A nanobody against the small subunit of exodeoxyribonuclease 7

We start with a nanobody that lies across the helices of its target, the exodeoxyribonuclease 7 small subunit from Eubacteriales, using all three CDR loops and part of its framework. Every structure and binding effect here is a model prediction, and experiments might show something different. Residues are numbered sequentially along each chain, not by an antibody scheme.

The target sequence: MSIDDPTDNLDDNLAELRNLNYEEALKELEQTVNSLESGDISLEASMALFRRGMALTEICAGKLREIERQITELIEKSDGSIDEKPFGEDA

The starting nanobody: QVQLVETGGGLVQPGGSLRLSCTASGFTLSLFDPTWYRQAPGKQRELVAVIRFIDGSTNYTDSVRGRFTISRDNTKNMVYLQMNSLKPEDTAVYYCNVGFLDSWGQGTQVTVSS

Backbone model:
Amino acid sequence: MSIDDPTDNLDDNLAELRNLNYEEALKELEQTVNSLESGDISLEASMALFRRGMALTEICAGKLREIERQITELIEKSDGSIDEKPFGEDA
Amino acid sequence: QVQLVETGGGLVQPGGSLRLSCTASGFTLSLFDPTWYRQAPGKQRELVAVIRFIDGSTNYTDSVRGRFTISRDNTKNMVYLQMNSLKPEDTAVYYCNVGFLDSWGQGTQVTVSS
Repeated sequence: MSIDDPTDNLDDNLAELRNLNYEEALKELEQTVNSLESGDISLEASMALFRRGMALTEICAGKLREIERQITELIEKSDGSIDEKPFGEDA
Repeated sequence: QVQLVETGGGLVQPGGSLRLSCTASGFTLSLFDPTWYRQAPGKQRELVAVIRFIDGSTNYTDSVRGRFTISRDNTKNMVYLQMNSLKPEDTAVYYCNVGFLDSWGQGTQVTVSS
């Protein structure tokens, strides 16, 4: 990536948005959507806000999938008990 | 039309200071996270500083933390970068943007030479 292309800044911006925790990312997404709804925005600026909103949506979804994965791992560990022989055949 | 104009660059000695300004037109900066980037010759453009619209909090790349301060004036639709304790490795063209916009300004050259 050696040329000054407008799309080059997207990777750096995505990295900064990924530094947000879930609550921060969700709040930024909500306010981005509110800004789109308020109007008085040029077409080019609206497209930029929409692209930002799509990125934040993906980030929020990714953070939720990670939480779900962690919960699933905890459930699997708690359910991973080895079958034990029932109370035995009488000694 | 969306436009970004960066000003304030120049030639300074190491240890010196500069204040960069970015004026936006055609859109409202405060709806985004205004960001300063820089690109040194032969290097990729890198994020330098960001100010988040949600709460005004700031973040910086490690190499400038404690030396650079990003700020904004929403009534003027401007963002600033105060650069103190400048070092030769800060030499670059500095750009402002908000991410996700296709339009860029020409940038402003900062040269720190011993």

In CDR3, Phe100 nestles among the target's Leu10, Asn13, Leu17, Ala48, Arg51, Arg52 and Ala55. Its neighbor Leu101 rests on Glu44 and Ala48, and Asp102 pairs with Arg51. From CDR1, Phe32 covers the target's Ala48 and Leu49, while CDR2 reaches from Glu16 to Gln31. Framework residues touch the target's Asn9, Asp12 and Asn13. Both chains have an Arg52, so I will always say whose it is. Each variant is compared with the parent, the best design so far, and this is our first parent.

We begin with F27I+I54D+S103G, which ranks lower. In the parent, Phe27 grazes the target's Ala45, Ile54 leans on Lys27 and Glu28, and Ser103 hydrogen-bonds to Glu44. Aspartate could bring a negative charge close to Glu28, and glycine has no hydroxyl to offer. The variant has no reliable pose, however, so these are inferences from the parent.

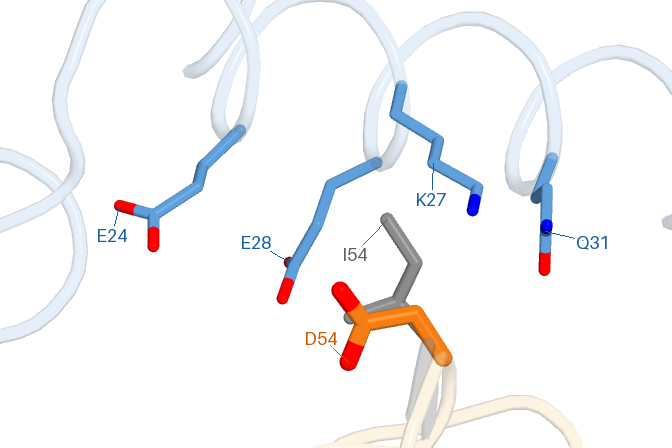
I54D laid onto the parent's pose near Glu24, Lys27, Glu28 and Gln31, with the old side chain gray, the new one orange and target residues blue. Only one of the repeated predictions is pictured each time, with dashes for its possible hydrogen bonds; some don't hold up in repeat predictions, and the text doesn't count them.

V50R+I54H+F100N is disfavored by the calculation, and cannot be placed with confidence. Val50 had packed against the target's Glu16, and Ile54 against Lys27 and Glu28. My main suspect is asparagine at 100, a small polar group where a ring met leucines and alanines, although the substitutions cannot be separated.

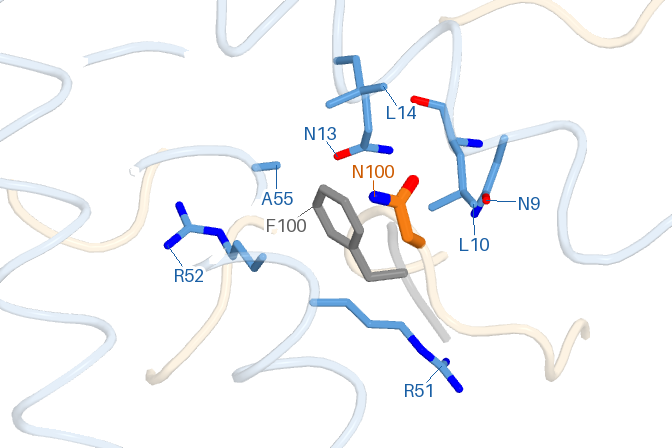
F100N superimposed on the parent's pose, with the target's Leu10, Asn13, Leu14, Arg51, Arg52 and Ala55.

With F53Y+D102E, computed binding is about unchanged. Tyr53 keeps the packing on the target's Gln31 and adds a hydrogen bond to it. Glu102 preserves the salt bridge with Arg51 and also packs against it, while the binder's Leu31 picks up Ser35. These extra contacts bring no clear gain, so we keep the parent.

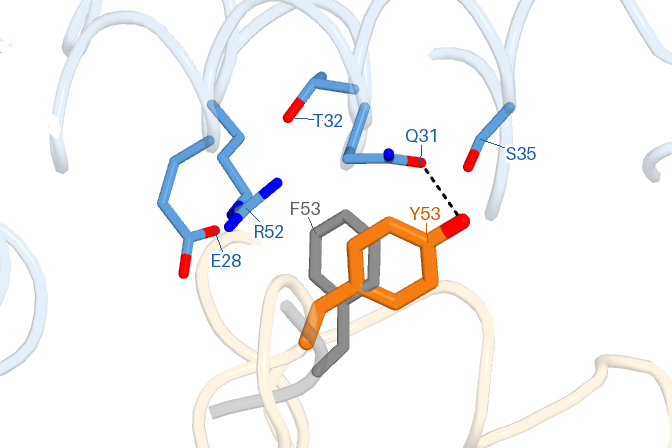
F53Y beside the target's Glu28, Gln31, Thr32 and Ser35.

L101N+S103K underperforms in silico, and its pose is uncertain. Both positions face the target's Glu44, with Leu101 also covering Ala48. Lysine might seem a natural partner for that glutamate, but any attraction presumably fails to repay the loss of leucine's nonpolar surface and serine's hydrogen bond.

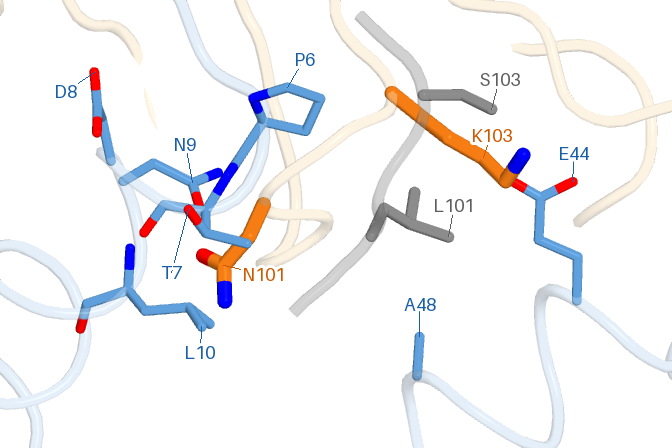
L101N+S103K laid onto the parent's pose near the target's Asn9, Leu10, Glu44 and Ala48.

R52S+I54V+V98I is predicted to diminish binding. The binder's Arg52 had formed a salt bridge with Glu16 and touched Leu20, and serine has neither the charge nor the reach for that. Valine trims the side chain facing Lys27 and Glu28, while Val98 only brushed Asn13. No dependable pose emerges to tell us which matters.

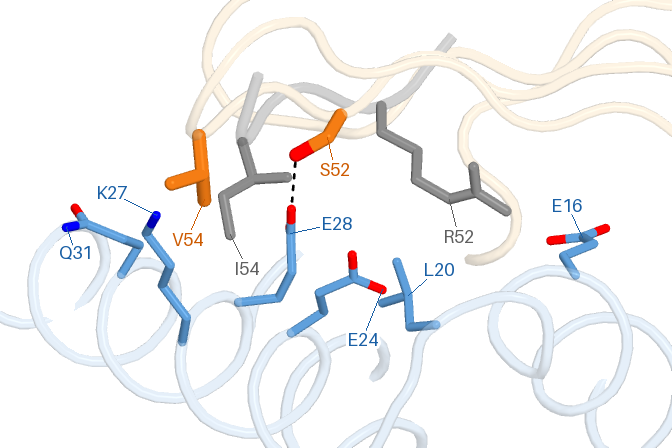
I54V+R52S with the target's Glu16, Leu20, Lys27 and Glu28.

Next, L31R+R52Y+F53Y ranks lower, also without a settled pose. Leu31 had rested on the target's Ile41. Since Tyr53 was tolerated earlier, suspicion falls on the new arginine at 31 or on the tyrosine at 52, which cannot form a salt bridge with Glu16.

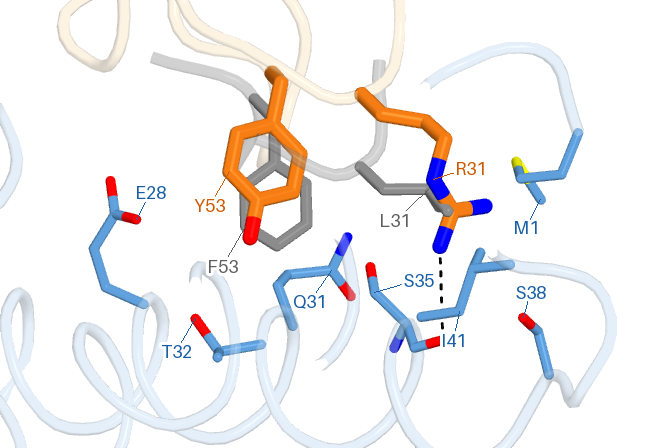
L31R+F53Y near the target's Glu28, Gln31, Ser35 and Ile41.

L31R+F53L outperforms the parent in silico. Arg31 packs on the target's Ser35 where leucine met Ile41, and Leu53 lies on Glu28 where phenylalanine met Gln31. Nearby, Ile54 gains packing on Glu24 and a backbone hydrogen bond to Glu28, and Asn59 packs on Glu16, though the binder's Arg52 leaves Leu20. The benefit may come from CDR2 settling differently against this acidic stretch. Both substitutions go forward in the new parent. Arg31 is evidently acceptable, which points back to R52Y as the likelier problem in the previous variant.

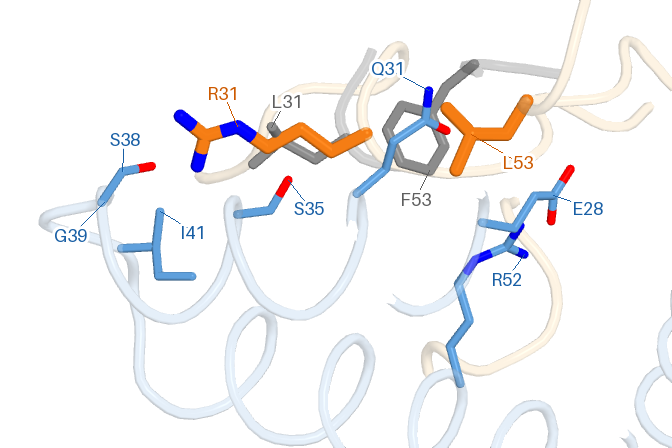
L31R+F53L with the target's Glu28, Gln31, Ser35 and Ile41.

For V50G+D102E, computed binding goes down. Glu102 still pairs with the target's Arg51, but Gly50 has no side chain to lay against Glu16. The binder also loses the salt bridge from its Arg52 to Glu16, the backbone hydrogen bond from Leu47 to Asp12, and the packing of Phe32 on Ala48. Because D102E appeared in a neutral variant, I infer that losing valine loosens this region.

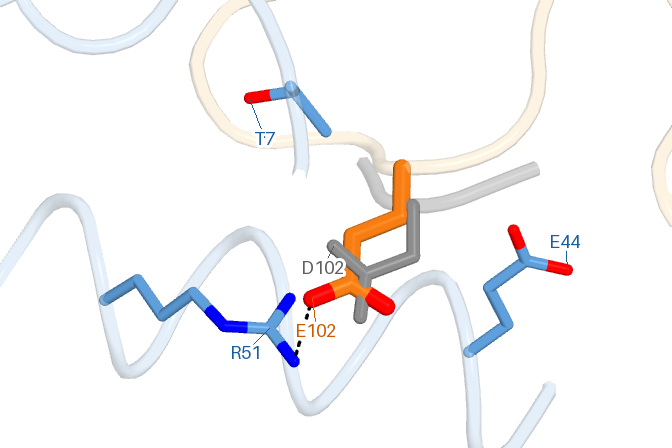
D102E with the target's Thr7, Glu44 and Arg51.

F32V+F100V+L101Y ranks far lower, with no trustworthy pose. All three parent side chains converge on the target's Ala48. An alanine on a helix leaves room for bulky nonpolar partners, and shrinking both rings while enlarging the leucine probably spoils that fit.

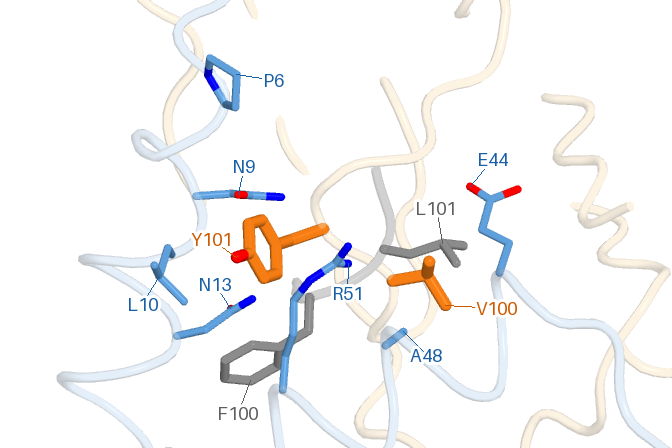
F100V+L101Y overlaid on the parent's pose, with the target's Leu10, Asn13, Glu44, Ala48 and Arg51.

The calculation strongly disfavors F100R+D102E and cannot settle on a placement. Glutamate at 102 has kept the Arg51 salt bridge before, so Arg100 is the likelier cause. It would put a positive charge among the target's leucines, right beside the target's own Arg51 and Arg52.

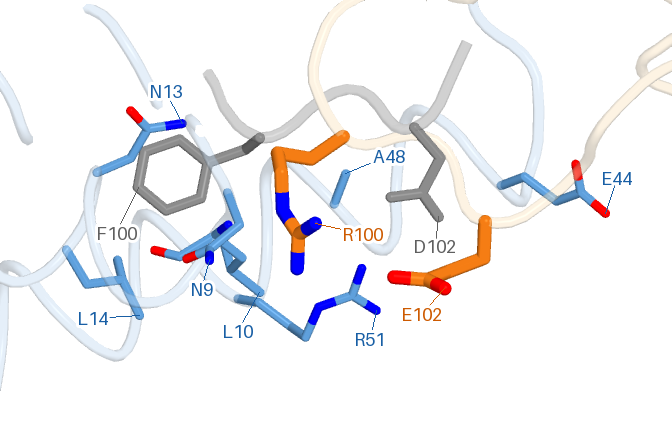
F100R+D102E near the target's Leu10, Asn13, Ala48 and Arg51.

G26D+D102K+S103N is predicted to diminish binding greatly, and the pose is unresolved. Lysine at 102 would turn the attraction to the target's Arg51 into repulsion. In addition, aspartate adds bulk where Gly26 skims Ser42 and Ala45, and asparagine may disturb the hydrogen bonds that Ser103 makes to Glu44.

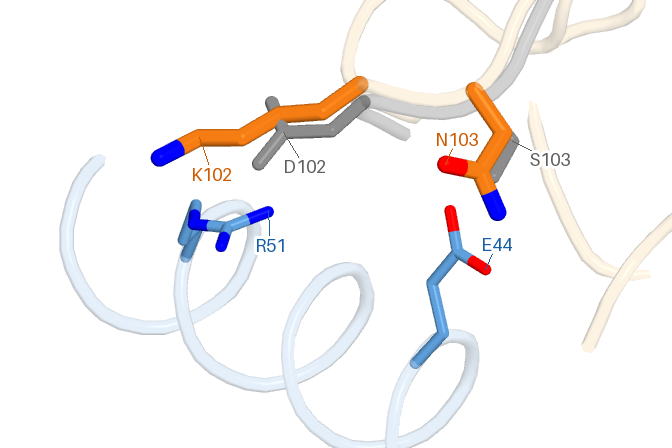
D102K+S103N laid onto the parent's pose beside the target's Glu44 and Arg51.

Computed binding falls sharply for T35V+L101K, which also lacks a credible pose. Thr35 hardly reaches the target's Asn13, whereas Leu101 packs on Glu44 and Ala48. As with asparagine earlier, a polar group may be a poor replacement for that leucine, even with a glutamate nearby. An effect of Val35 on the nanobody itself remains possible.

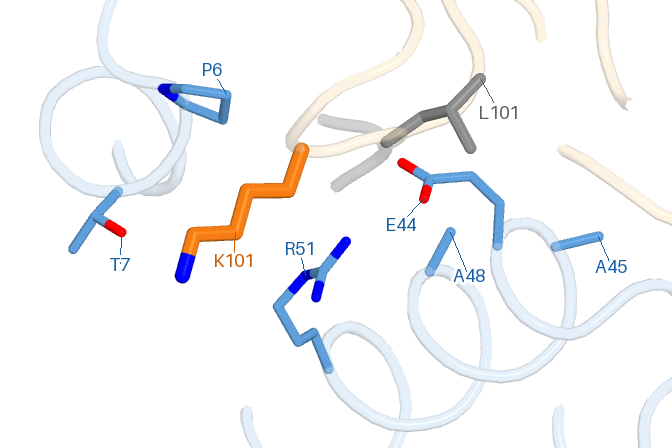
L101K among the target's Glu44, Ala45, Ala48 and Arg51.

F32L+D33H+S103L underperforms by a wide margin. With no firm pose, we can only consider what is given up: the ring over the target's Ala48 and Leu49, the salt bridge from Asp33 to the target's Arg52, and the hydroxyl that meets Glu44. Histidine would remove the like-charge pairing of Asp33 with Glu28, but any such relief is not enough.

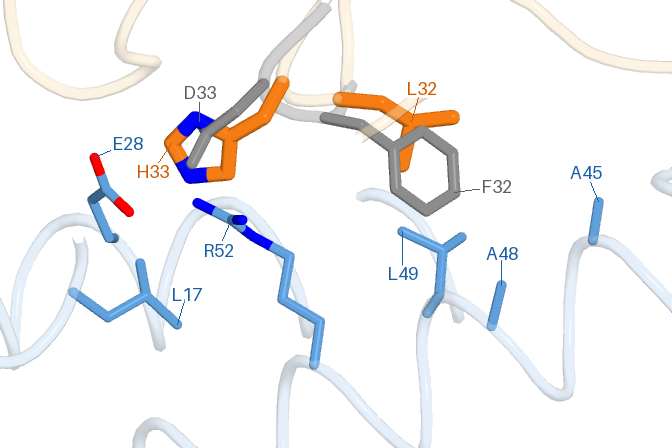
D33H+F32L superimposed on the parent's pose, with the target's Glu28, Ala48, Leu49 and Arg52.

F32M+R52Y ranks much lower and is not placed reliably. Methionine is nonpolar, but it is flexible and lacks the flat face that Phe32 presents to the target's Ala48 and Leu49. Tyrosine again removes the charge that pairs with Glu16. Either change could be responsible.

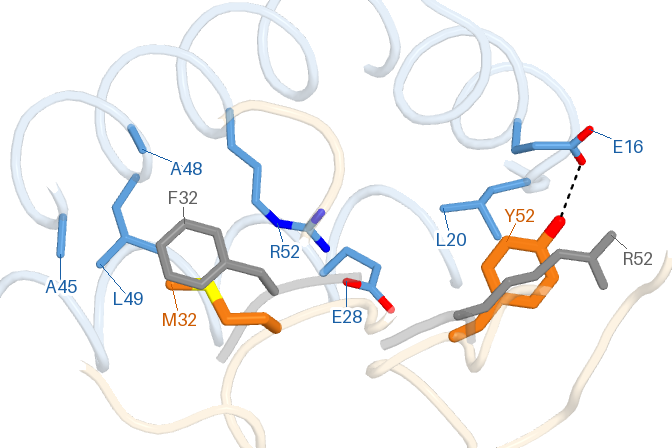
F32M+R52Y near the target's Glu16, Glu28, Ala48 and Leu49.

R31L+I54V+F100G is disfavored, and here we have a pose to read. Leu31 still packs on the target's Ser35, and Val54 keeps Glu24 and Glu28 while losing Lys27. Gly100 retains the backbone hydrogen bond to Arg51, but all the packing of the ring is gone, which is probably the main cost. The hydrogen bonds from Tyr37 to Asn13 and from Leu47 to Asp12 also disappear, as does the packing of Asn59 on Glu16. The contacts do not explain why glycine still permits a pose when the other variants at 100 do not.

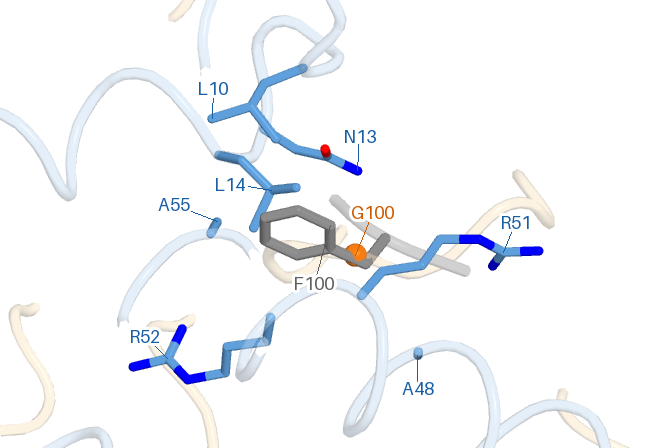
F100G with the target's Leu10, Leu14, Ala48, Arg51, Arg52 and Ala55.

With G26E+F32I+S103G, computed binding goes down steeply and the placement is in doubt. Glutamate crowds a position close to the target's Ser42 and Ala45, and glycine drops the side-chain hydrogen bond to Glu44. Isoleucine joins valine, leucine and methionine at 32, suggesting that nonpolar character alone may not replace the ring on Ala48 and Leu49.

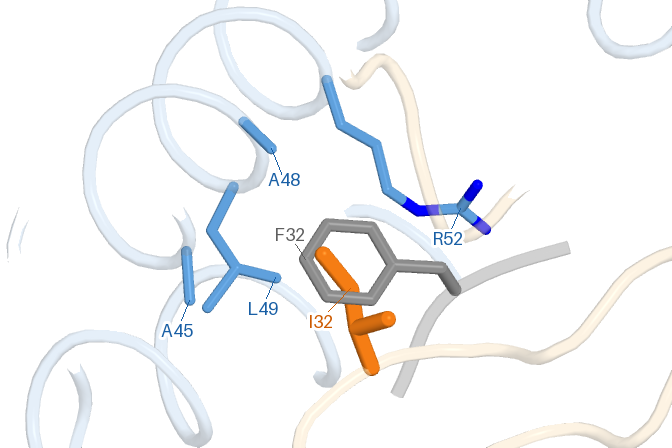
F32I facing the target's Ala45, Ala48, Leu49 and Arg52.

R31L+P34Q+L53Y is predicted to boost binding greatly. Leu31 trades the Ser35 contact for a backbone hydrogen bond to the target's Arg52. Tyr53 packs on that same arginine and on Glu28, and hydrogen-bonds to the glutamate. Phe27 and Phe32 both gain packing on Ala45, and Tyr37 moves its hydrogen bond from Asn13 to Asp12. Asp33 loses its salt bridge with the target's Arg52, but also escapes the like charge of Glu28.

Position 34 makes no steady target contact, before or after. Yet Leu31 and Tyr53 were already together in the neutral F53Y+D102E variant, so I suspect that replacing the rigid proline lets CDR1 reseat. No variant isolates that idea. All three substitutions are carried into the new parent.

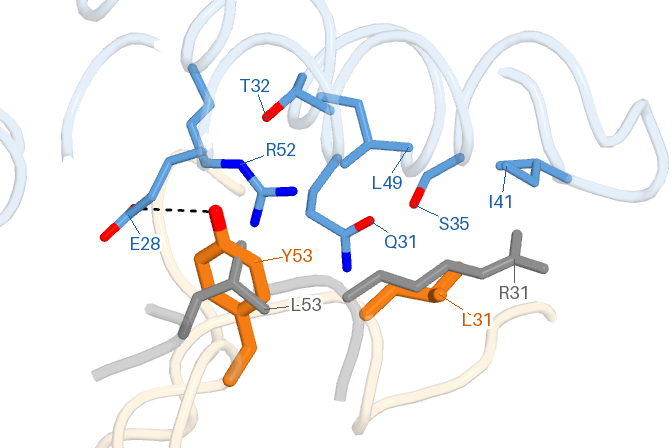
L53Y+R31L with the target's Glu28, Gln31, Ser35, Leu49 and Arg52.

F32I+Y53Q+L101K ranks far below this parent, with no convincing pose. It removes the ring spanning the target's Ala45, Ala48 and Leu49, the ring on Glu28 and the target's Arg52, and the leucine on Glu44 and Ala48. Glutamine can hydrogen-bond, but probably cannot reproduce tyrosine's packing.

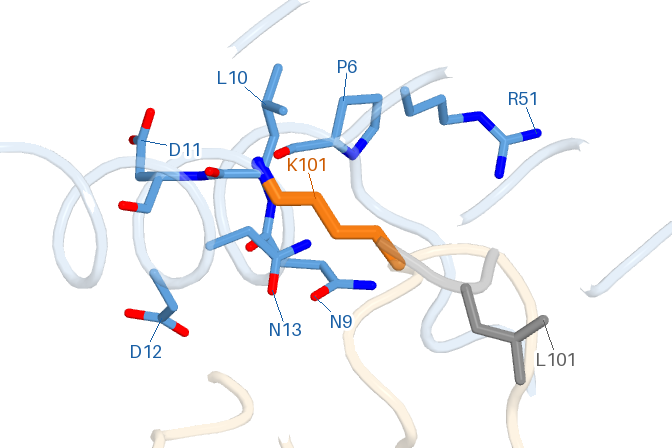
L101K laid onto the parent's pose near the target's Asn9, Leu10, Asn13 and Arg51.

The best design overall is therefore the one made by R31L+P34Q+L53Y. Since position 31 returns to leucine, it differs from the start only by P34Q+F53Y. It ranks far higher than the starting nanobody, and its predicted interface is moderately confident.

Its sequence: QVQLVETGGGLVQPGGSLRLSCTASGFTLSLFDQTWYRQAPGKQRELVAVIRYIDGSTNYTDSVRGRFTISRDNTKNMVYLQMNSLKPEDTAVYYCNVGFLDSWGQGTQVTVSS

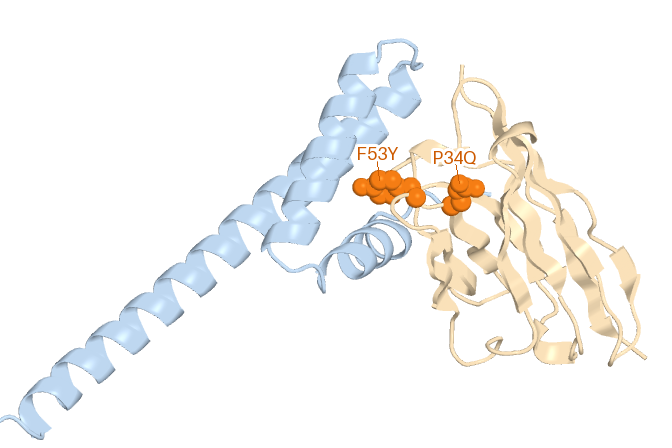
The whole final complex, with the target pale blue, the binder pale orange and the side chains that differ from the start shown as orange spheres.

So what does this target want? Substitutions always came in groups, so these preferences are inferred from patterns. The predictions favor a nonpolar center around the target's Ala48, with Phe32 covering Ala45 and Leu49, Phe100 reaching Leu10, Leu14, Leu17 and Ala55, and Leu101 lying toward Glu44. Around that center they favor an acid at 102, aspartate or glutamate, for Arg51, and Val50 against Glu16. They favor keeping the binder's Arg52, which pairs with Glu16 at the start and with Glu28 in the best design, along with Ile54 on Lys27 and Glu28. Tyrosine at 53, lying against Glu28 and the target's Arg52, is favored in combination with glutamine at 34.

The calculations disfavor variants that remove either central phenylalanine, put a polar or larger side chain at 101, bring positive charge to 100 or 102, or take the charge away from the binder's position 52. Variants that replace Gly26 with an acid or give up Ser103 also rank lower, though other substitutions may account for that. The predictions favor leaving the nonpolar center intact and adjusting the CDR1 and CDR2 residues beside it.